User: A tyrosine sits among isoleucines and acidic side chains on the strands of my target, a Rossellomorea sensor histidine kinase.

Target: MIKHYLSFAKPHPAEEVELDVRMEILRTKDIIMPLALQKGVTMDVELIHIHSIKGDSNKLQQVLINVMKNGIEAIESGGSLSVISYDEKEKLFIAFQDTGIGMTYKQVTRLGEPYFSLKGTKGTGLGMMTVYQMVDAMSGKVNVQSKKCHGTTITLSFPSVTG

Starting minibinder: MPESEFQILFRRLRRVARVIERLGARASPRLRRALRRAIRAFHRFLAGDDDALALLDDAEDERVLRAE

The predicted pose of the binder on its target:
């Protein structure tokens, strides 16, 4: 069938575990680095969070891959993708800022729709839908700030765990 | 081209965070307060606040960073 509504098909996760968000971000950076190099994109990463989150490692990895890939692909040449993490008020925040082509307000409101893609035939249009669904499954939130020709900032927030 | 607000905030946060990492337990309370200011400013910026840069204290941050 169509892959656009995973939230209705998935059961409650059998088990959530404490995740090392730093390790997952760095692992994802290594996976995506060949794409960044191919496009001449500089990756800047500053991870200053202390806390962990509860979730599923595979879900978090899929989220991180999709967000980083979208950011790099939005850059035509010679730009940067910046990744910052920090703790604030019992939440862990991860912000991804690219210097790419950006989006209009209308494009931002369509982000996460099944099969919506800014890349035409290059994308399946499922990447951001996956991000919204997986982040929601881990009790997080996705915020997107973008302006055409001014890049995009995607910010994820998750409830943090102290222990 | 003028630096964007994001770039200004990112640069400040990176500079302070890297000094704290280098010093470890020797990082002063003033330096740790500079990091907290940078984090709060960045958080306000991500929330869409127009005056996030006002949370920085350029003079104090420079004094603290120069002392290291």
């Amino acid at each position: 069938m169509i892959k656009h509504y995973l939230s209705f098909a998935k059961p409650h996760p059998a088990e959530e575990v404490e995740l090392d968000v730093r390790m997952e971000i760095l692992r994802t950076k290594d996976i995506i680095m060949p794409l960044a190099l191919q496009k001449g994109v500089t990756m800047d990463v500053e991870l200053i969070h202390i806390h962990s989150i509860k979730g599923d490692s595979n879900k978090l990895q899929q989220v991180l891959i999709n967000v980083m890939k979208n950011g790099i692909e939005a850059i035509e040449s010679g730009g940067s993708l910046s990744v910052i993490s920090y703790d604030e008020k019992e939440k862990l925040f991860i912000a991804f800022q690219d210097t790419g082509i950006g989006m209009t307000y209308k494009q931002v409101t369509r982000l996460g729709e099944p099969y919506f893609s800014l890349k035409g035939t290059k994308g399946t249009g499922l990447g951001m839908m996956t991000v919204y669904q997986m982040v929601d499954a881990m009790s997080g939130k996705v915020n997107v700030q973008s302006k055409k020709c001014h890049g995009t900032t995607i910010t994820l927030s998750f409830p943090s765990v102290t222990g | 081209m003028p630096e964007s607000e994001f770039q200004i905030l990112f640069r400040r946060l990176r500079r302070v965070a890297r000094v704290i990492e280098r010093l470890g337990a020797r990082a002063s309370p003033r330096l740790r307060r500079a990091l907290r200011r940078a984090i709060r400013a960045f958080h306000r910026f991500l929330a869409g606040d127009d005056d996030a840069l006002a949370l920085l204290d350029d003079a104090e941050d420079e004094r603290v960073l120069r002392a290291e």

Reply: All structures and binding effects here are computed estimates awaiting experimental confirmation. Changes are always to the binder, and names like Tyr86 mean target residues unless marked otherwise.

User: What does methionine 1 to proline do?

Reply: This loop methionine has no lasting target contact. The change is predicted to weaken binding, leaving no reliable placement, so the start remains the baseline. The contacts don't explain why.

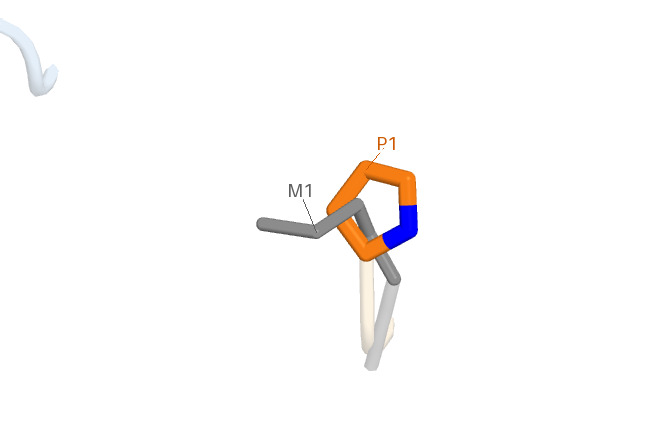
Methionine 1 to proline, with old side chains gray, new ones orange and target residues, when near enough to draw, blue. These views use one predicted model apiece and draw its polar contacts as dashes; the text counts only contacts that most of the models share.

User: And phenylalanine 10 to proline?

Reply: This first-helix ring rests on Asp44, Glu46, Ser82 and Ile84. The predicted effect is negative, with no dependable pose. Proline probably both removes packing and distorts the helix.

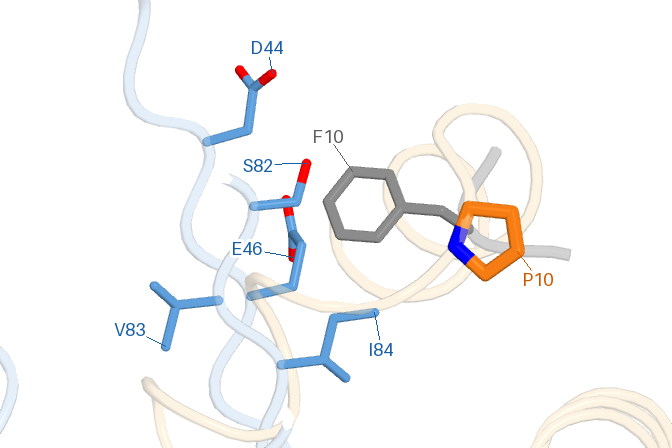
Phenylalanine 10 to proline, beside Asp44, Glu46, Ser82 and Ile84.

User: Arginine 40 to asparagine?

Reply: The arginine, in the second helix, grazes Glu88. Predicted binding is about the same, and the baseline stays. Asparagine makes no regular contact, suggesting that touch matters little.

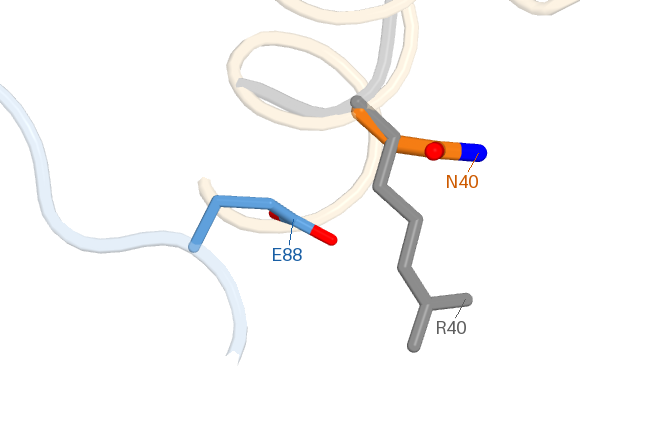
Arginine 40 to asparagine, near Glu88.

User: Phenylalanine 6 to asparagine, with leucine 13 to glutamate?

Reply: In the first helix, the phenylalanine meets Ser82 and Gln97, the leucine Ile48 and Ile84. The pair is predicted to impair binding, and no clear pose emerges. Charge against two isoleucines may be costly, as may losing the ring.

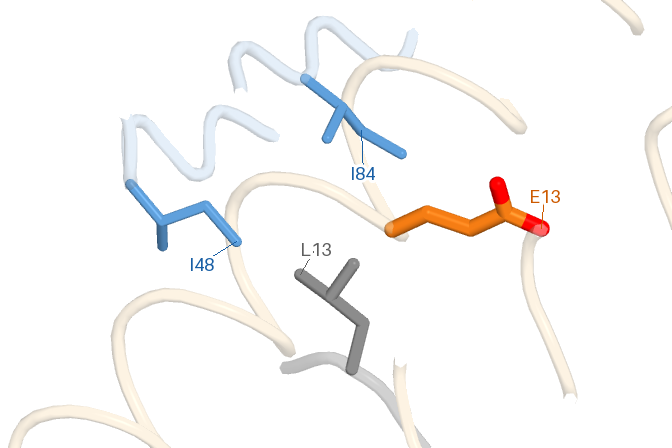
Leucine 13 to glutamate, beside Ile48 and Ile84.

User: Arginine 14 to asparagine, with histidine 43 to isoleucine?

Reply: The first-helix arginine forms salt bridges with Asp44 and Glu46. The second-helix histidine hydrogen-bonds to Tyr86 and touches Glu88 and Phe93. This is a poorer predicted binder, with uncertain placement. Lost polar pairing at either position could be responsible.

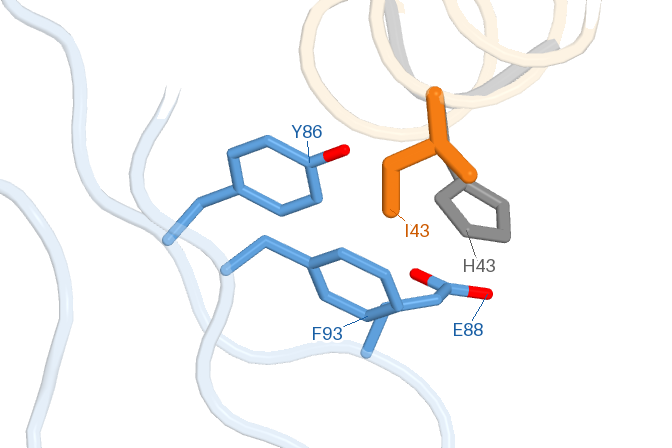
Histidine 43 to isoleucine, beside Tyr86, Glu88 and Phe93.

User: What about alanine 17 to valine and glutamate 21 to arginine?

Reply: Both lie in the first helix, where the alanine brushes Ile48 and the glutamate has no stable partner. Together the changes are predicted to strengthen binding greatly, and they become the baseline. Valine nestles against Glu46, Ile48 and Ile84, while arginine touches Ile48 and forms a salt bridge with Glu46. The pose shifts, bringing binder Met1 to His150 and binder Phe6 to Gln145 and Ser146. Fuller packing and better charge matching may both contribute.

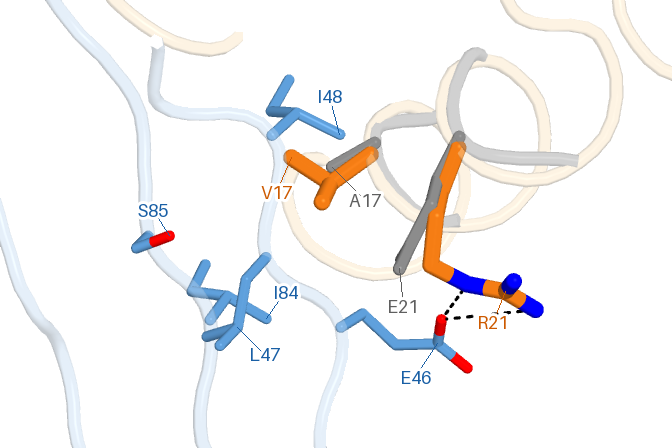
Alanine 17 to valine and glutamate 21 to arginine, near Glu46, Ile48 and Ile84.

User: Isoleucine 39 to arginine?

Reply: This second-helix isoleucine lies against Tyr86 and Glu88. The variant is far less likely to bind, by the model, and is dropped. Arginine pairs with Glu88 and bonds to the Asp87 backbone, but contacts with Ser146, Lys147 and His150 disappear elsewhere. Its length may unseat the binder.

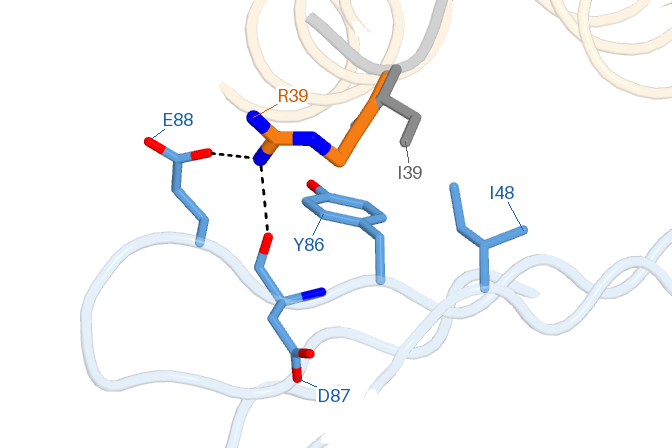
Isoleucine 39 to arginine, among Ile48, Tyr86, Asp87 and Glu88.

User: And methionine 1 to proline on this baseline?

Reply: The methionine now touches Cys149 and His150. The predicted effect is positive, and the change is kept. Proline has no firm contact here, but binder Pro2 gains a backbone hydrogen bond to His150, and binder Phe6 reaches Thr153. The contrast with the first trial probably reflects the shifted pose, which puts this end beside a target loop.

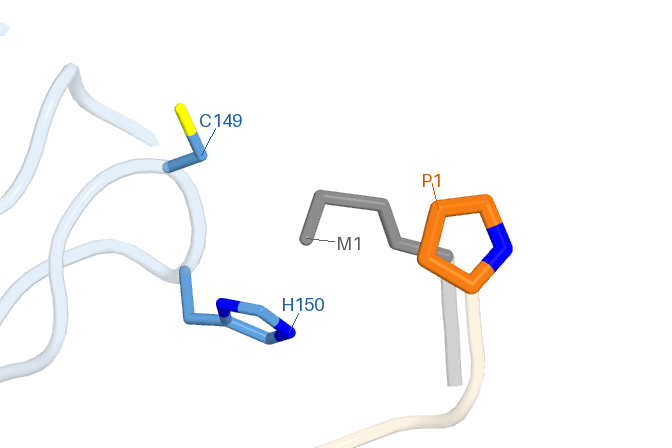
Methionine 1 to proline, near Cys149 and His150.

User: Phenylalanine 6 to isoleucine, arginine 30 to alanine and glutamate 68 to asparagine?

Reply: The ring spans Gln145 to Lys147, plus His150, Gly151 and Thr153. Neither the second-helix arginine nor the terminal glutamate engages the target. The set is predicted to improve binding and is carried forward. Isoleucine keeps only Gln145 and Thr153. A compact side chain may fit better, though the other changes could contribute.

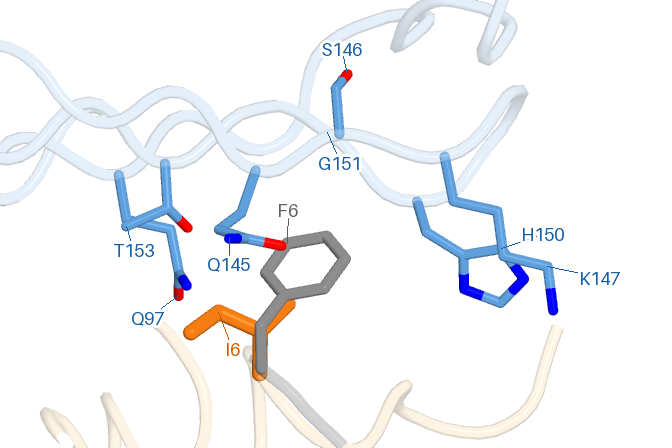
Phenylalanine 6 to isoleucine, near Gln145, His150 and Thr153.

User: Valine 17 to isoleucine and isoleucine 20 to methionine?

Reply: Both first-helix residues touch Ile48, and the valine also meets Glu46. Predicted binding holds level, so neither is adopted. The new isoleucine also reaches Ile84 and Tyr86, and methionine keeps Ile48, but binder Arg21 loses packing against Glu46, perhaps cancelling any gain.

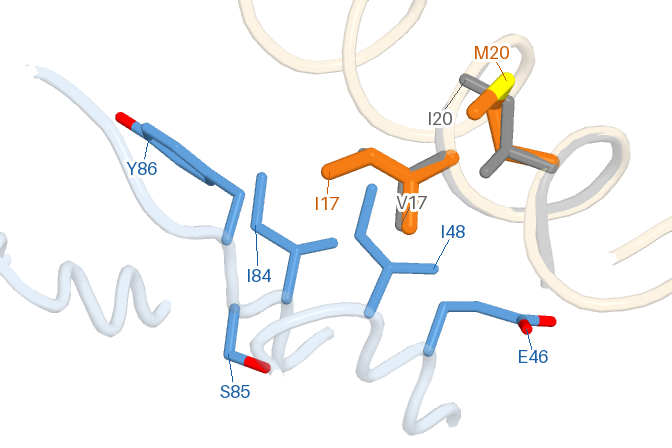
Valine 17 to isoleucine and isoleucine 20 to methionine, near Glu46, Ile48, Ile84 and Tyr86.

User: Arginine 21 to glutamate, alanine 25 to proline and phenylalanine 42 to tyrosine?

Reply: The arginine pairs with Glu46, the loop alanine has no partner, and the second-helix phenylalanine covers Ala95 and Thr153. The predicted effect is neutral, and the baseline stands. Glutamate hydrogen-bonds to the Leu47 backbone and tyrosine to Thr155, while binder Arg14 picks up Glu46, possibly compensating for the lost salt bridge.

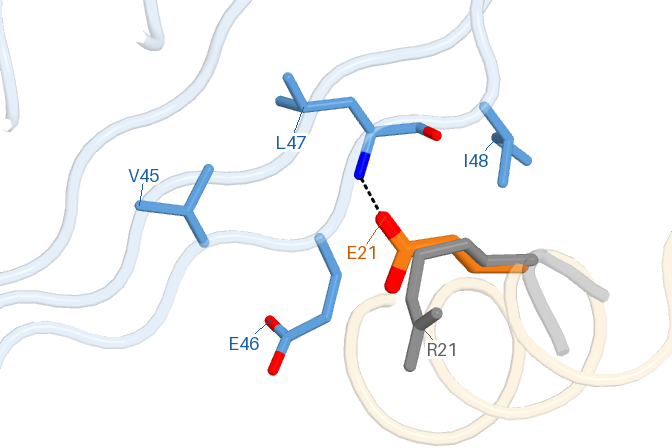
Arginine 21 to glutamate, beside Glu46, Leu47 and Ile48.

User: Serine 4 to threonine, isoleucine 39 to arginine and asparagine 68 to aspartate?

Reply: The loop serine touches His150, the isoleucine meets Tyr86 and Glu88, and the asparagine is free. The combination is predicted to weaken binding sharply. Threonine adds Lys147, and arginine again bonds to Asp87 and Glu88. The arginine is the likeliest cause, given its effect alone.

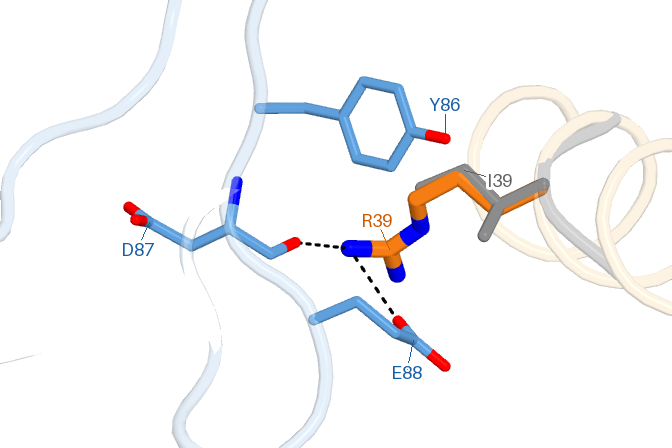
Isoleucine 39 to arginine, beside Tyr86, Asp87 and Glu88.

User: Proline 2 to arginine, isoleucine 6 to serine and glutamine 7 to leucine?

Reply: The loop proline and first-helix glutamine both hydrogen-bond to His150, while the isoleucine contacts Gln145 and Thr153. The result is a poorer predicted binder. Arginine only skims His150, serine bonds to Thr153, and leucine rests on Gln97. Losing the His150 bonds or the isoleucine's packing could explain it.

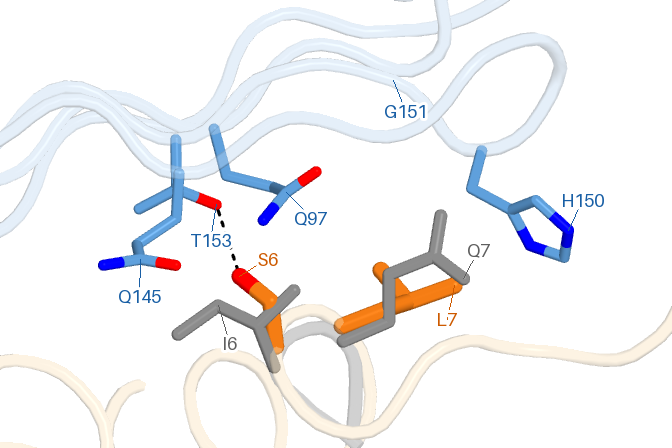
Isoleucine 6 to serine and glutamine 7 to leucine, near Gln97, His150 and Thr153.

User: Arginine 18 to lysine, arginine 21 to lysine and leucine 46 to arginine?

Reply: Both first-helix arginines pair with Glu46. The second-helix leucine lies against Asn143, Gln145 and Thr155, with a backbone bond to Asn143. The predicted effect is strongly negative, with no trustworthy pose. The new arginine may fit badly, or the lysines may hold Glu46 less well.

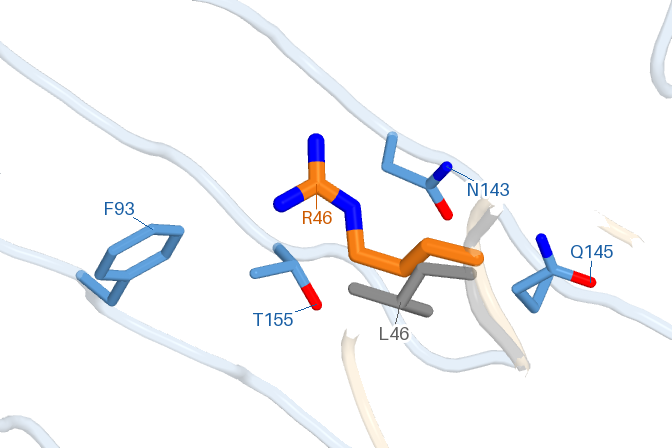
Leucine 46 to arginine, near Phe93, Asn143, Gln145 and Thr155.

User: Arginine 14 to serine?

Reply: The arginine now pairs with Asp44 and leans on Ile84. Predicted binding is essentially unchanged, and the baseline stays. Serine scarcely reaches Ile84, so this salt bridge seems dispensable.

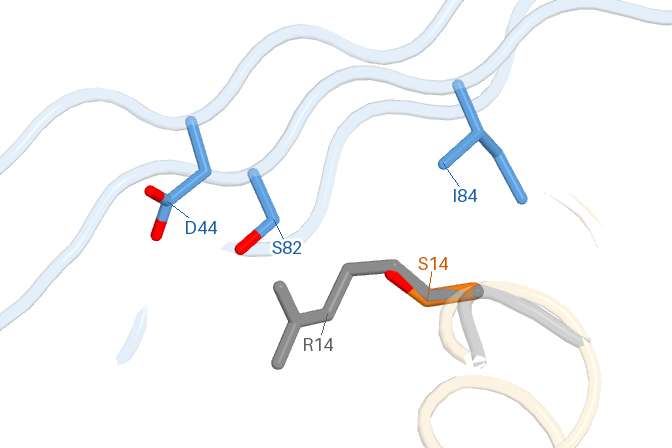
Arginine 14 to serine, near Asp44, Ser82 and Ile84.

User: Phenylalanine 10 to histidine and leucine 13 to phenylalanine?

Reply: The phenylalanine covers Ser82, Ile84, Ala95 and Gln97, and the leucine meets Ile84 and Tyr86. These changes are predicted to impair binding severely, leaving placement unresolved. Histidine may be too polar for this patch, or the new ring at 13 too bulky.

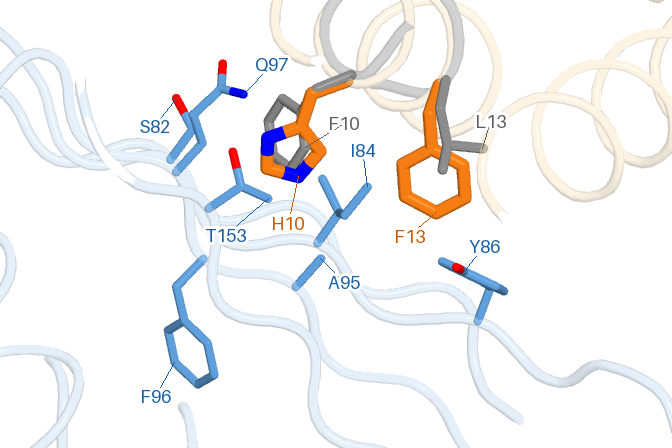
Phenylalanine 10 to histidine and leucine 13 to phenylalanine, near Ile84, Tyr86 and Ala95.

User: Leucine 35 to valine, isoleucine 39 to threonine and leucine 46 to valine?

Reply: Along the second helix, the first touches Ile48, the next Tyr86 and Glu88, and the third Asn143, Gln145 and Thr155. By the model, this variant is much less likely to bind. The replacements loosen on Ile48 and lose Glu88 and Gln145, while binder His43 releases Tyr86. The shorter side chains probably leave gaps.

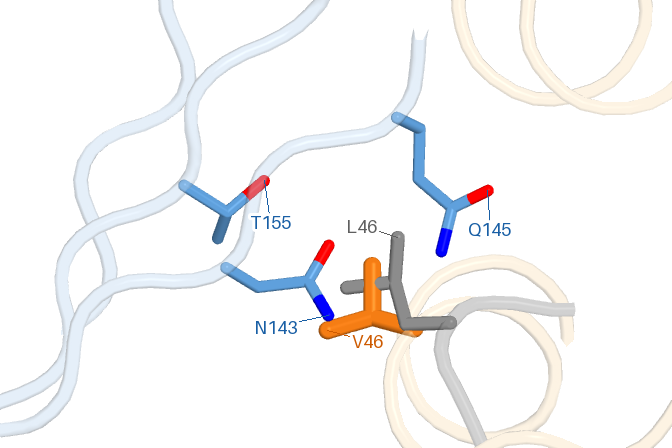
Leucine 46 to valine, beside Asn143, Gln145 and Thr155.

User: Arginine 21 to lysine and phenylalanine 42 to arginine?

Reply: The arginine engages Glu46 and Ile48, and the ring covers Ala95 and Thr153. This is a far poorer predicted binder, without a settled pose. Burying charge against Ala95 is a plausible cause, but lysine at 21 appears only in trials with steep losses and may share the blame.

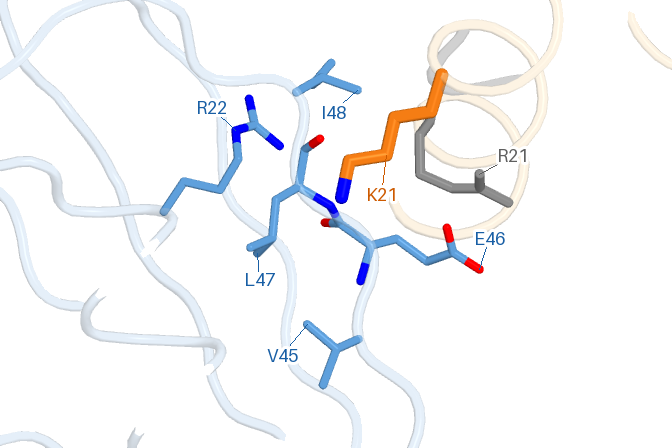
Arginine 21 to lysine, near Glu46, Leu47 and Ile48.

User: Which design comes out best, and what does this target want?

Reply: The best predicted binder, far ahead of the start, is: PPESEIQILFRRLRRVVRVIRRLGARASPALRRALRRAIRAFHRFLAGDDDALALLDDAEDERVLRAN

It carries binder Pro1, Ile6, Val17, Arg21, Ala30 and Asn68, and its interface is modelled with confidence.

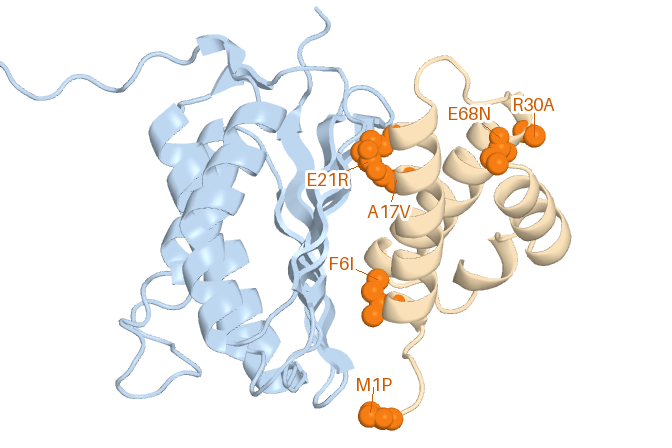
The final complex, with the target pale blue, the binder pale orange and side chains differing from the start as orange spheres.

The predictions favor nonpolar cover over the target's Ile48, Ile84, Tyr86 and Ala95. On the binder, that means rings at 10 and 42, leucine at 13, valine or isoleucine at 17, and full-sized aliphatic side chains at 35 and 39. Binder Ile6 and Leu46 extend the packing to Gln145.

Around that core, they favor binder Arg18 and Arg21 facing Glu46, binder His43 bonding to Tyr86, and binder Pro2 and Gln7 holding His150. Binder position 14 tolerates serine, and 21 tolerates glutamate in one combination.

They disfavor proline at binder position 10 and arginine at 39, despite its salt bridge. Less certainly, since these changes come in groups, they argue against charge at 13, 42 or 46, small polar residues at 6, and shortening the second helix's contact side chains.